Engineer: An arginine sits on one of the target's helices, flanked by a leucine and a methionine, putting a positive charge in the middle of a greasy patch. The target is a RimJ/RimL family N-acetyltransferase from Sphingosinicella, and the binder is a 70-residue, three-helix minibinder.

Target: MIVTERLKLRPWRESDRLPFRMLCADKRVMEHLGGARRAADADAAMERMIQSQKTHGHCFWAVERKADFSFIGFCGLIVCEKAGTPVAGDIEIGWRFRPDCWGQGFAKEAAYASFDWGFANLECDRIIALTTSENTRSWGLMDRLRMRRKPELDFYESSQVTGGKETRIIAYARAREWD

Starting binder: MRRLTPAERNAREAMKGAAEVFTEADLEENLELLERAIEEERRRSDERGEAQERRLELDLRFLREALEER

The predicted pose of the binder on its target:
């Protein structure tokens, strides 16, 4: 569990299932991720988070707001399993927050805590983030997190996230800081 | 009828959107999940349980409203 000023990044609970289904069904949230997801797809993603936590000791964690105990989204770290790409095996940071929580610095707060945890607990030289050029909100945050654009790590993908269309996935990375 | 908070308005919008995406079976399961969660939070006698129960009851109301509009 990671605790910040306003947030807890924690393992998933069964009580997160319904709010996570709602998050993934929200067209505003899923606009650049291939569109709204049905309940079964959200459930499968939640089970993958639970399994990642068991296997690796980390996942895209459930984010709980301290002030009211509410689930507001997820943020954390996974092992990227995009086989055959330049980023296969990298540690990947990801986040997704409900719309009423946007513009309040929650994603930045959670992401910095995830970076700190990852570099303190994992043996990785970098942490990557993936998005598309159309998702300006996503890569705008990557810039504010001091991540650097890495065009050499880009690849093409046709998946549910891309709406079934072959799409260029763009990569950002943040290197481990050394003194 | 009191004014909804931003979070409550988001929950209402999310529930309306979900009713357009989820199958009938999904929505029935969501009702069951909400009812079980409410009962579970009622068994808690702390601030977390009270806050979560209130939120879940609003979610249940919003889900029923969205179902009636189908």
């Amino acid at each position: 569990m990671i605790v910040t000023e306003r947030l807890k990044l924690r393992p998933w609970r069964e009580s997160d299932r319904l709010p996570f289904r709602m998050l993934c069904a929200d067209k505003r949230v899923m606009e650049h991720l291939g569109g709204a997801r049905r309940a079964a797809d959200a459930d499968a993603a939640m089970e993958r988070m639970i399994q990642s936590q068991k296997t690796h000791g980390h996942c895209f964690w459930a984010v709980e707001r301290k002030a009211d105990f509410s689930f507001i989204g997820f943020c954390g770290l996974i092992v990227c399993e995009k086989a055959g790409t330049p980023v296969a095996g990298d540690i990947e940071i990801g986040w997704r927050f409900r719309p009423d929580c946007w513009g309040q610095g929650f994603a930045k707060e959670a992401a910095y805590a995830s970076f700190d945890w990852g570099f303190a607990n994992l043996e990785c030289d970098r942490i990557i983030a993936l998005t598309t050029s159309e998702n300006t909100r996503s890569w705008g945050l990557m810039d504010r997190l001091r991540m650097r654009r890495k065009p050499e790590l880009d690849f093409y993908e046709s998946s549910q996230v891309t709406g079934g269309k072959e799409t260029r996935i763009i990569a950002y990375a943040r290197a481990r800081e050394w003194d | 009828m009191r004014r909804l908070t931003p979070a409550e308005r988001n929950a209402r919008e999310a529930m309306k959107g979900a009713a357009e995406v989820f199958t009938e079976a999904d929505l029935e399961e969501n009702l069951e999940l909400l009812e079980r969660a409410i009962e579970e939070e009622r068994r808690r006698s702390d601030e977390r349980g009270e806050a979560q129960e209130r939120r879940l009851e609003l979610d249940l109301r919003f889900l029923r409203e969205a179902l009636e509009e189908r």

How do they meet?

Analyst: Every structure and binding effect here is inferred by computation, not observed. That arginine is the target's R21, between L18 and M22, and the binder's first two helices and their connecting loop cover this patch. Helix 1 also reaches the target's R28 and D100, while helix 3 lies by its E64, F69 and S70.

Engineer: What comes of P6D+N10D+L33M+D59F?

Analyst: It underperforms the starting design in silico. Binder N10 hydrogen-bonds to the target's R28 and D100, whereas D10 forms a salt bridge with R28 but puts a negative charge beside D100. Binder M33 settles against target R17 and R21, D6 has no steady partner, and F59 only grazes the target. Repulsion may contribute, but no single substitution can be blamed.

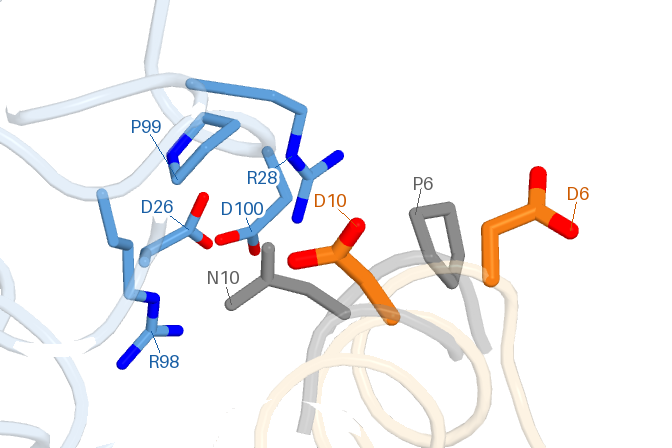
Binder N10D and P6D near target R28 and D100, with old side chains gray, new ones orange and target residues blue. Dashes in these pictures mark polar contacts in a single prediction; a bond that most other predictions lack is treated as absent in the text.

Engineer: And Q52Y, in helix 3?

Analyst: The calculation strongly disfavors it. Binder Q52 brushes the target's D68 and F69, while tyrosine finds no lasting contact. Binder R48 also loses its salt bridge to target E64, and binder R55 ends up near the like-charged target R98. The bulky ring may shift how helix 3 sits.

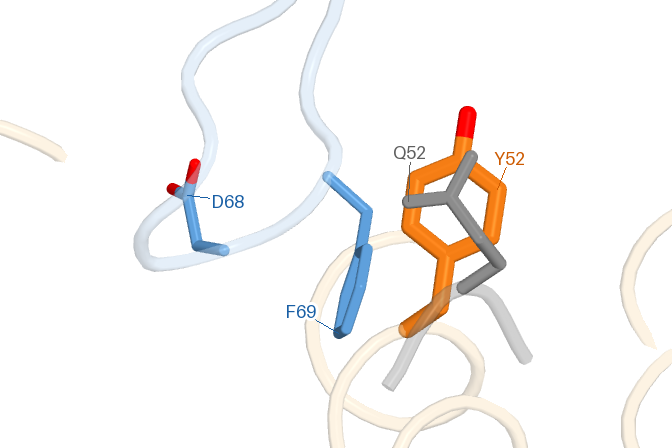
Binder Q52Y with target D68 and F69.

Engineer: What about E29A, in helix 2?

Analyst: That underperforms the start in silico. Binder E29 forms a salt bridge with the target's R21, and alanine, short and uncharged, offers nothing in its place. The charge pair appears to be useful.

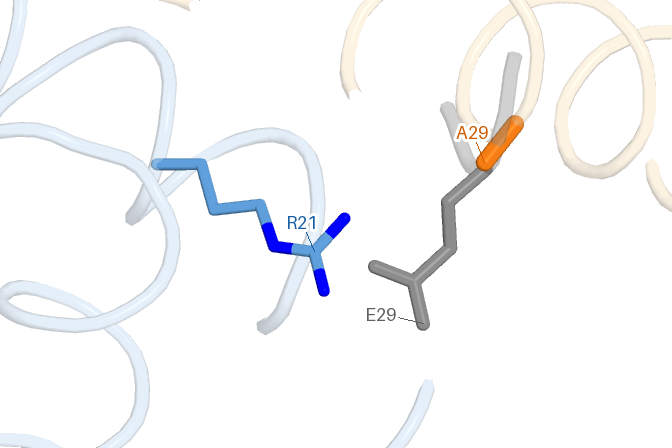
Binder E29A with target R21.

Engineer: How does F22W fare, in the loop after helix 1?

Analyst: It is favored by the calculation and becomes the current lead. Binder F22 rests on the target's R21, M22, A25, R38 and A39. Tryptophan gives up A25 and R38, keeps the others and reaches L18. Its broader ring probably covers the hydrophobic patch around R21 better.

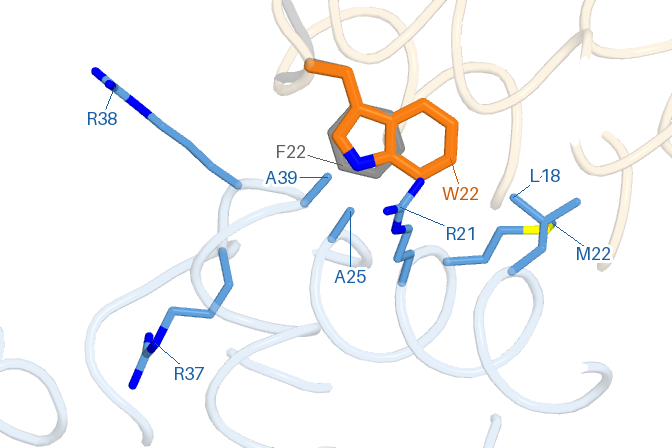
Binder F22W among target L18, R21, M22, A25, R38 and A39.

Engineer: What does N30G do in helix 2?

Analyst: It underperforms the current lead by a wide margin in silico. Binder N30 both leans on target L18 and hydrogen-bonds to target R21. Glycine loses the bond and hardly reaches L18. It also tends to loosen helices, which could add to the cost.

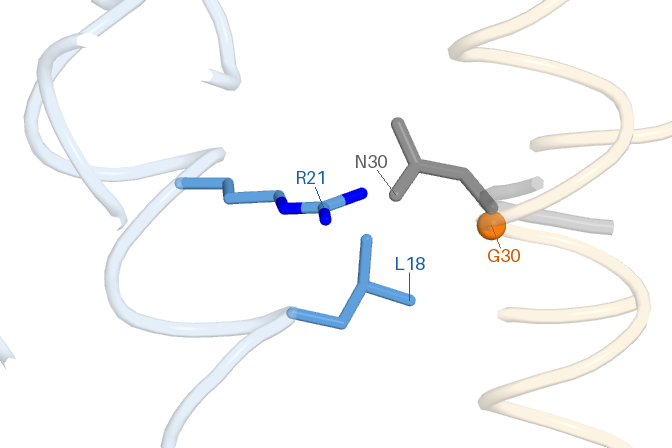
Binder N30G with target L18 and R21.

Engineer: And the charge reversal E13R, in helix 1?

Analyst: The calculation is about indifferent, so the current lead stays. Binder E13 lies against target R28 in a salt bridge, and arginine puts a like charge there instead. Binder N10 also loses its contacts with R28 and D100. That so much can go at no clear cost suggests this edge contributes little.

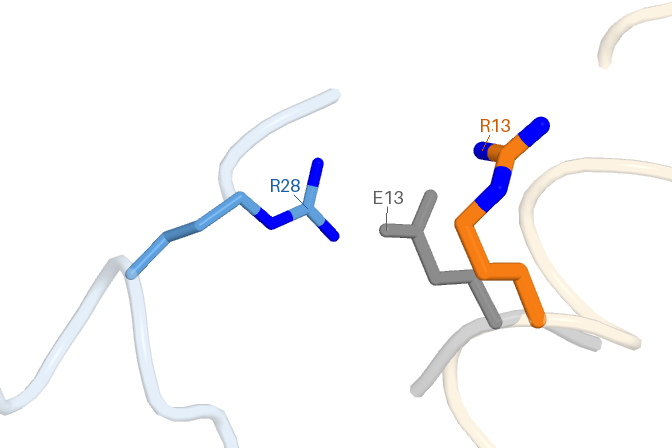
Binder E13R with target R28.

Engineer: What happens with N10Y+N30E+L33Q+R48M?

Analyst: The set is heavily disfavored by the calculation. Binder Y10 trades hydrogen bonds for packing on target R98, P99 and D100. Binder E30 forms a salt bridge with target R21 but leaves L18, and binder E29 loses its own bridge to R21. Binder Q33 has no steady contact, and M48 gives up the bridge to target E64. The acids may compete for one arginine, though the losses cannot be separated.

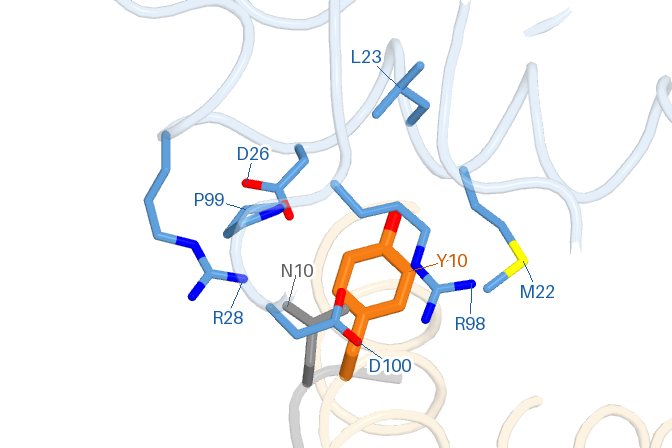
Binder N10Y near target R28, R98, P99 and D100.

Engineer: How about A7S, early in helix 1?

Analyst: It comes out about level in silico and is not kept. Binder A7 only skims target D100, and serine's hydroxyl adds a hydrogen bond to it. At the rim of an interface, such a bond may do little more than replace one to water.

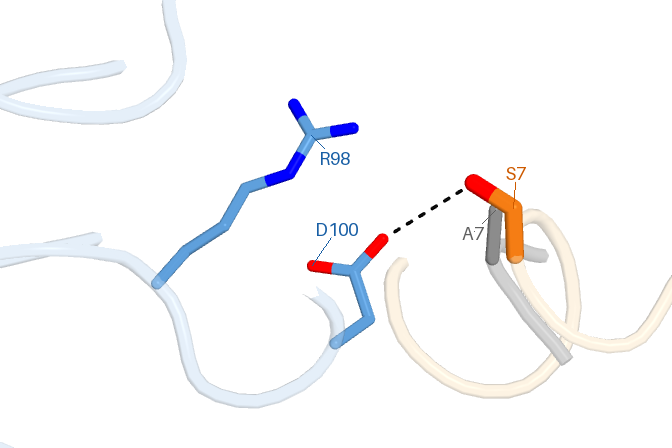
Binder A7S near target R98 and D100.

Engineer: And E13D+M15Y+W22V+L33D?

Analyst: This greatly underperforms the current lead in silico. The variant has no reliably predicted placement, so its new contacts are unknown. It alters binder M15, which rests on target M22, shrinks the binder's W22 and puts an acid at position 33. Lost hydrophobic cover is a plausible cause, but only an inference.

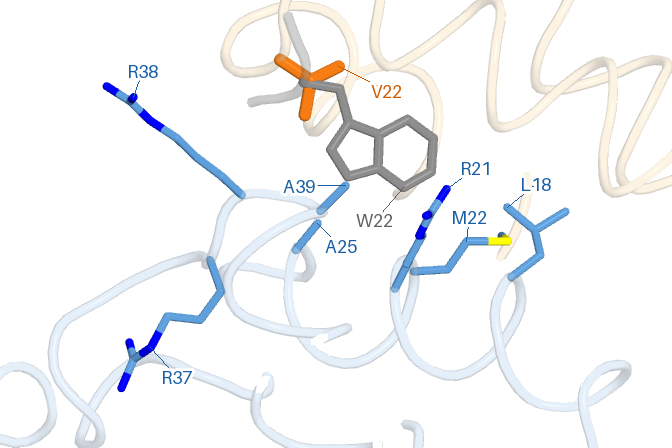
Binder W22V, with the variant laid onto the earlier design's pose, among target L18, R21, M22 and A39.

Engineer: What of E13R+A14V+L33M+A51M?

Analyst: It outperforms the current lead in silico, and all four substitutions carry forward. Binder M33 lies against target R17 and L18, where leucine only grazed R17 and R21. Binder M51 reaches onto target D68 and F69, which alanine hardly met. Binder V14 stays marginal, while the arginine at 13 again faces target R28 and binder N10 loses its contacts. The long, flexible methionines may fill gaps, but neither is tested alone, and L33M also appears in an earlier, disfavored set.

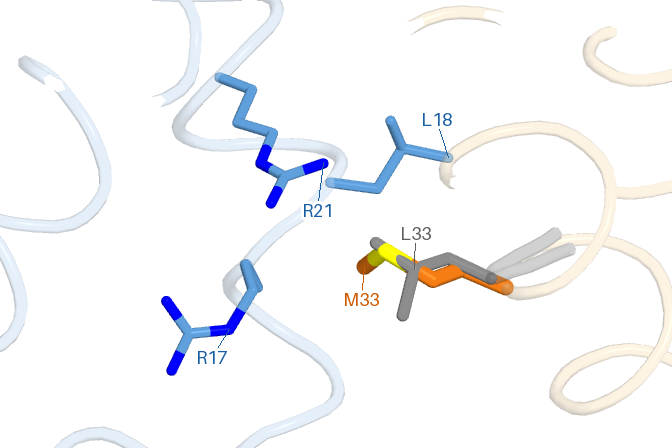
Binder L33M with target R17, L18 and R21.

Engineer: What does E29W give?

Analyst: The calculation disfavors it sharply. Tryptophan lies against the target's R17 and R21, but the salt bridge to R21 is gone. Since alanine also does worse here, the position seems to need its negative charge, and extra surface does not compensate.

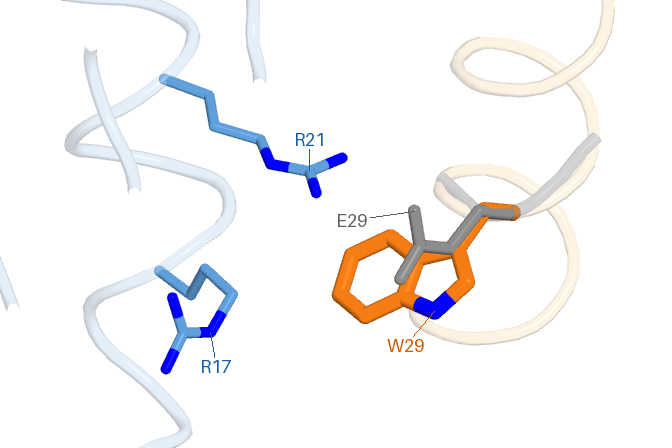
Binder E29W with target R17 and R21.

Engineer: And M15D+D26A+N30Q+R48A?

Analyst: In silico, it underperforms severely. No dependable pose emerges, so only the old contacts can be described. In the current lead, binder M15 meets target M22, D26 meets A39, N30 meets L18 and R21, and R48 meets E64 and F69. Every helix is disturbed at once, so this step cannot show which change matters most.

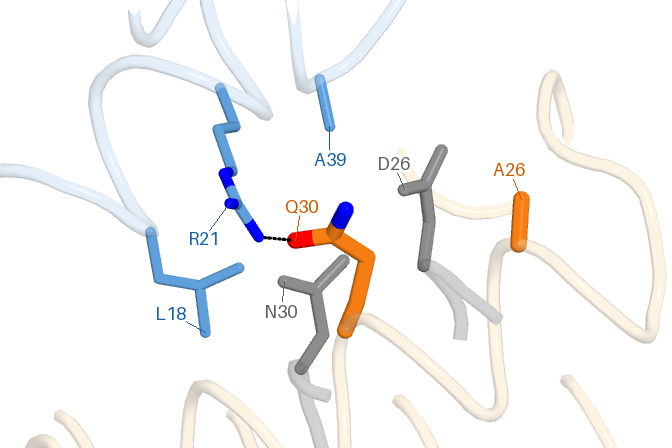
Binder N30Q and D26A near target L18, R21 and A39.

Engineer: How does Q52T turn out?

Analyst: It outperforms the current lead in silico and takes its place. Threonine actually touches target F69 less than glutamine does. However, binder R55 gains a hydrogen bond to the backbone of target D68 and settles on S70, although binder R48 moves near the like-charged target R10. A compact residue may let helix 3 seat better, which would also fit the result with tyrosine.

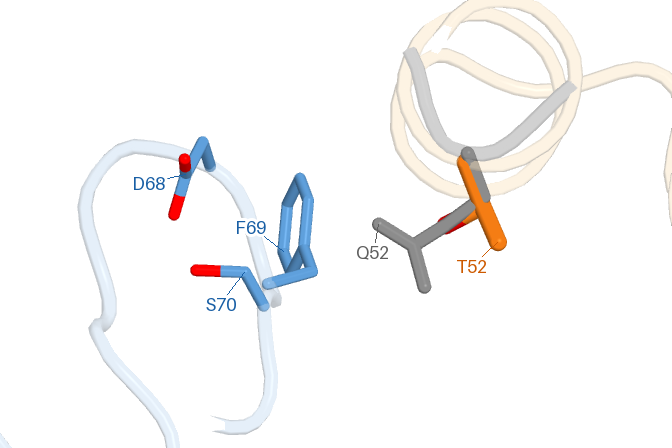
Binder Q52T with target D68, F69 and S70.

Engineer: And R55Q, further along that helix?

Analyst: The calculation has no real preference, so arginine stays. Glutamine keeps the hydrogen bond to the target's D68 backbone but loses contact with S70, while binder N10 returns to target D100. A hydrogen-bond donor seems sufficient here, charged or not.

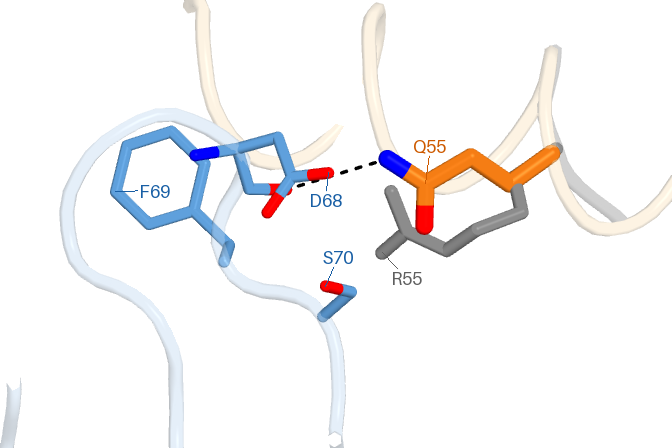
Binder R55Q with target D68, F69 and S70.

Engineer: What about M15D by itself?

Analyst: It is strongly disfavored by the calculation. Binder M15 nestles against target M22, whereas aspartate makes no steady contact. New contacts appear elsewhere, including binder V21 with target R37 and binder D59 with target M22, without making up the loss. A short, charged side chain is probably a poor neighbor for that nonpolar methionine.

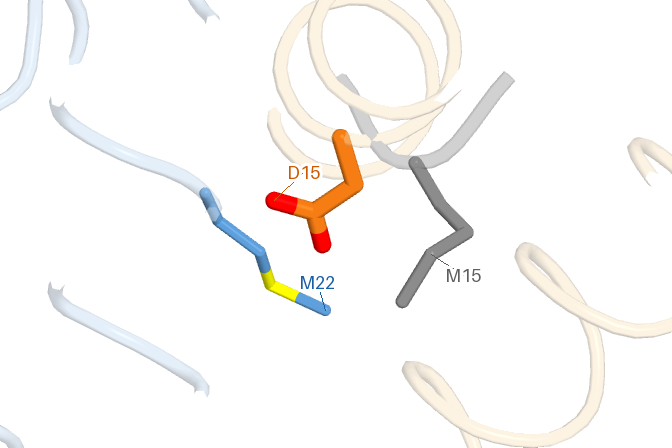
Binder M15D with target M22.

Engineer: Which design is best overall?

Analyst: The one carrying E13R+A14V+F22W+L33M+A51M+Q52T. It outperforms the start by a large margin in silico, and its interface is confidently predicted.

Final binder: MRRLTPAERNARRVMKGAAEVWTEADLEENLEMLERAIEEERRRSDERGEMTERRLELDLRFLREALEER

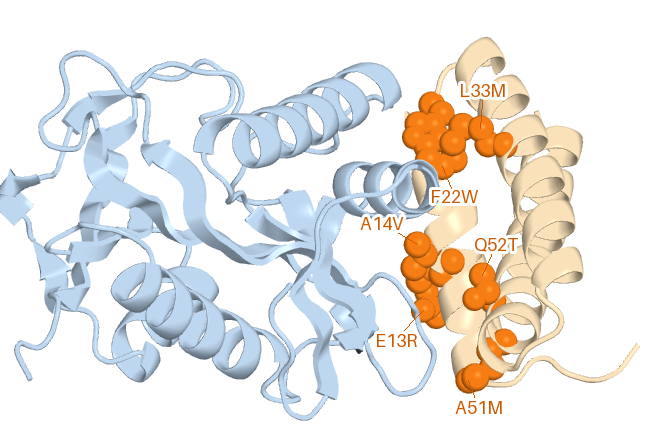
The final complex, with the target pale blue, the binder pale orange and side chains that differ from the start as orange spheres.

Engineer: So what does this target want from a binder?

Analyst: The predictions favor nonpolar cover over the target's L18 and M22, with a large aromatic at binder position 22 and methionine at 15, accompanied by M33 and L34. Target R21 is best served by an acid at binder position 29 and an asparagine at 30 that also lies on L18. On helix 3, the favored design has R48 paired with target E64, M51 on target D68 and F69, a compact residue at 52 and a hydrogen-bond donor at 55. Positions 33, 48 and 51 are less certain, since they change only in combinations.

The predictions argue against an acid at binder position 15, removing the charge at 29, glycine at 30 and a bulky ring at 52. Polar contacts near the target's R28 and D100 appear to add little to predicted affinity.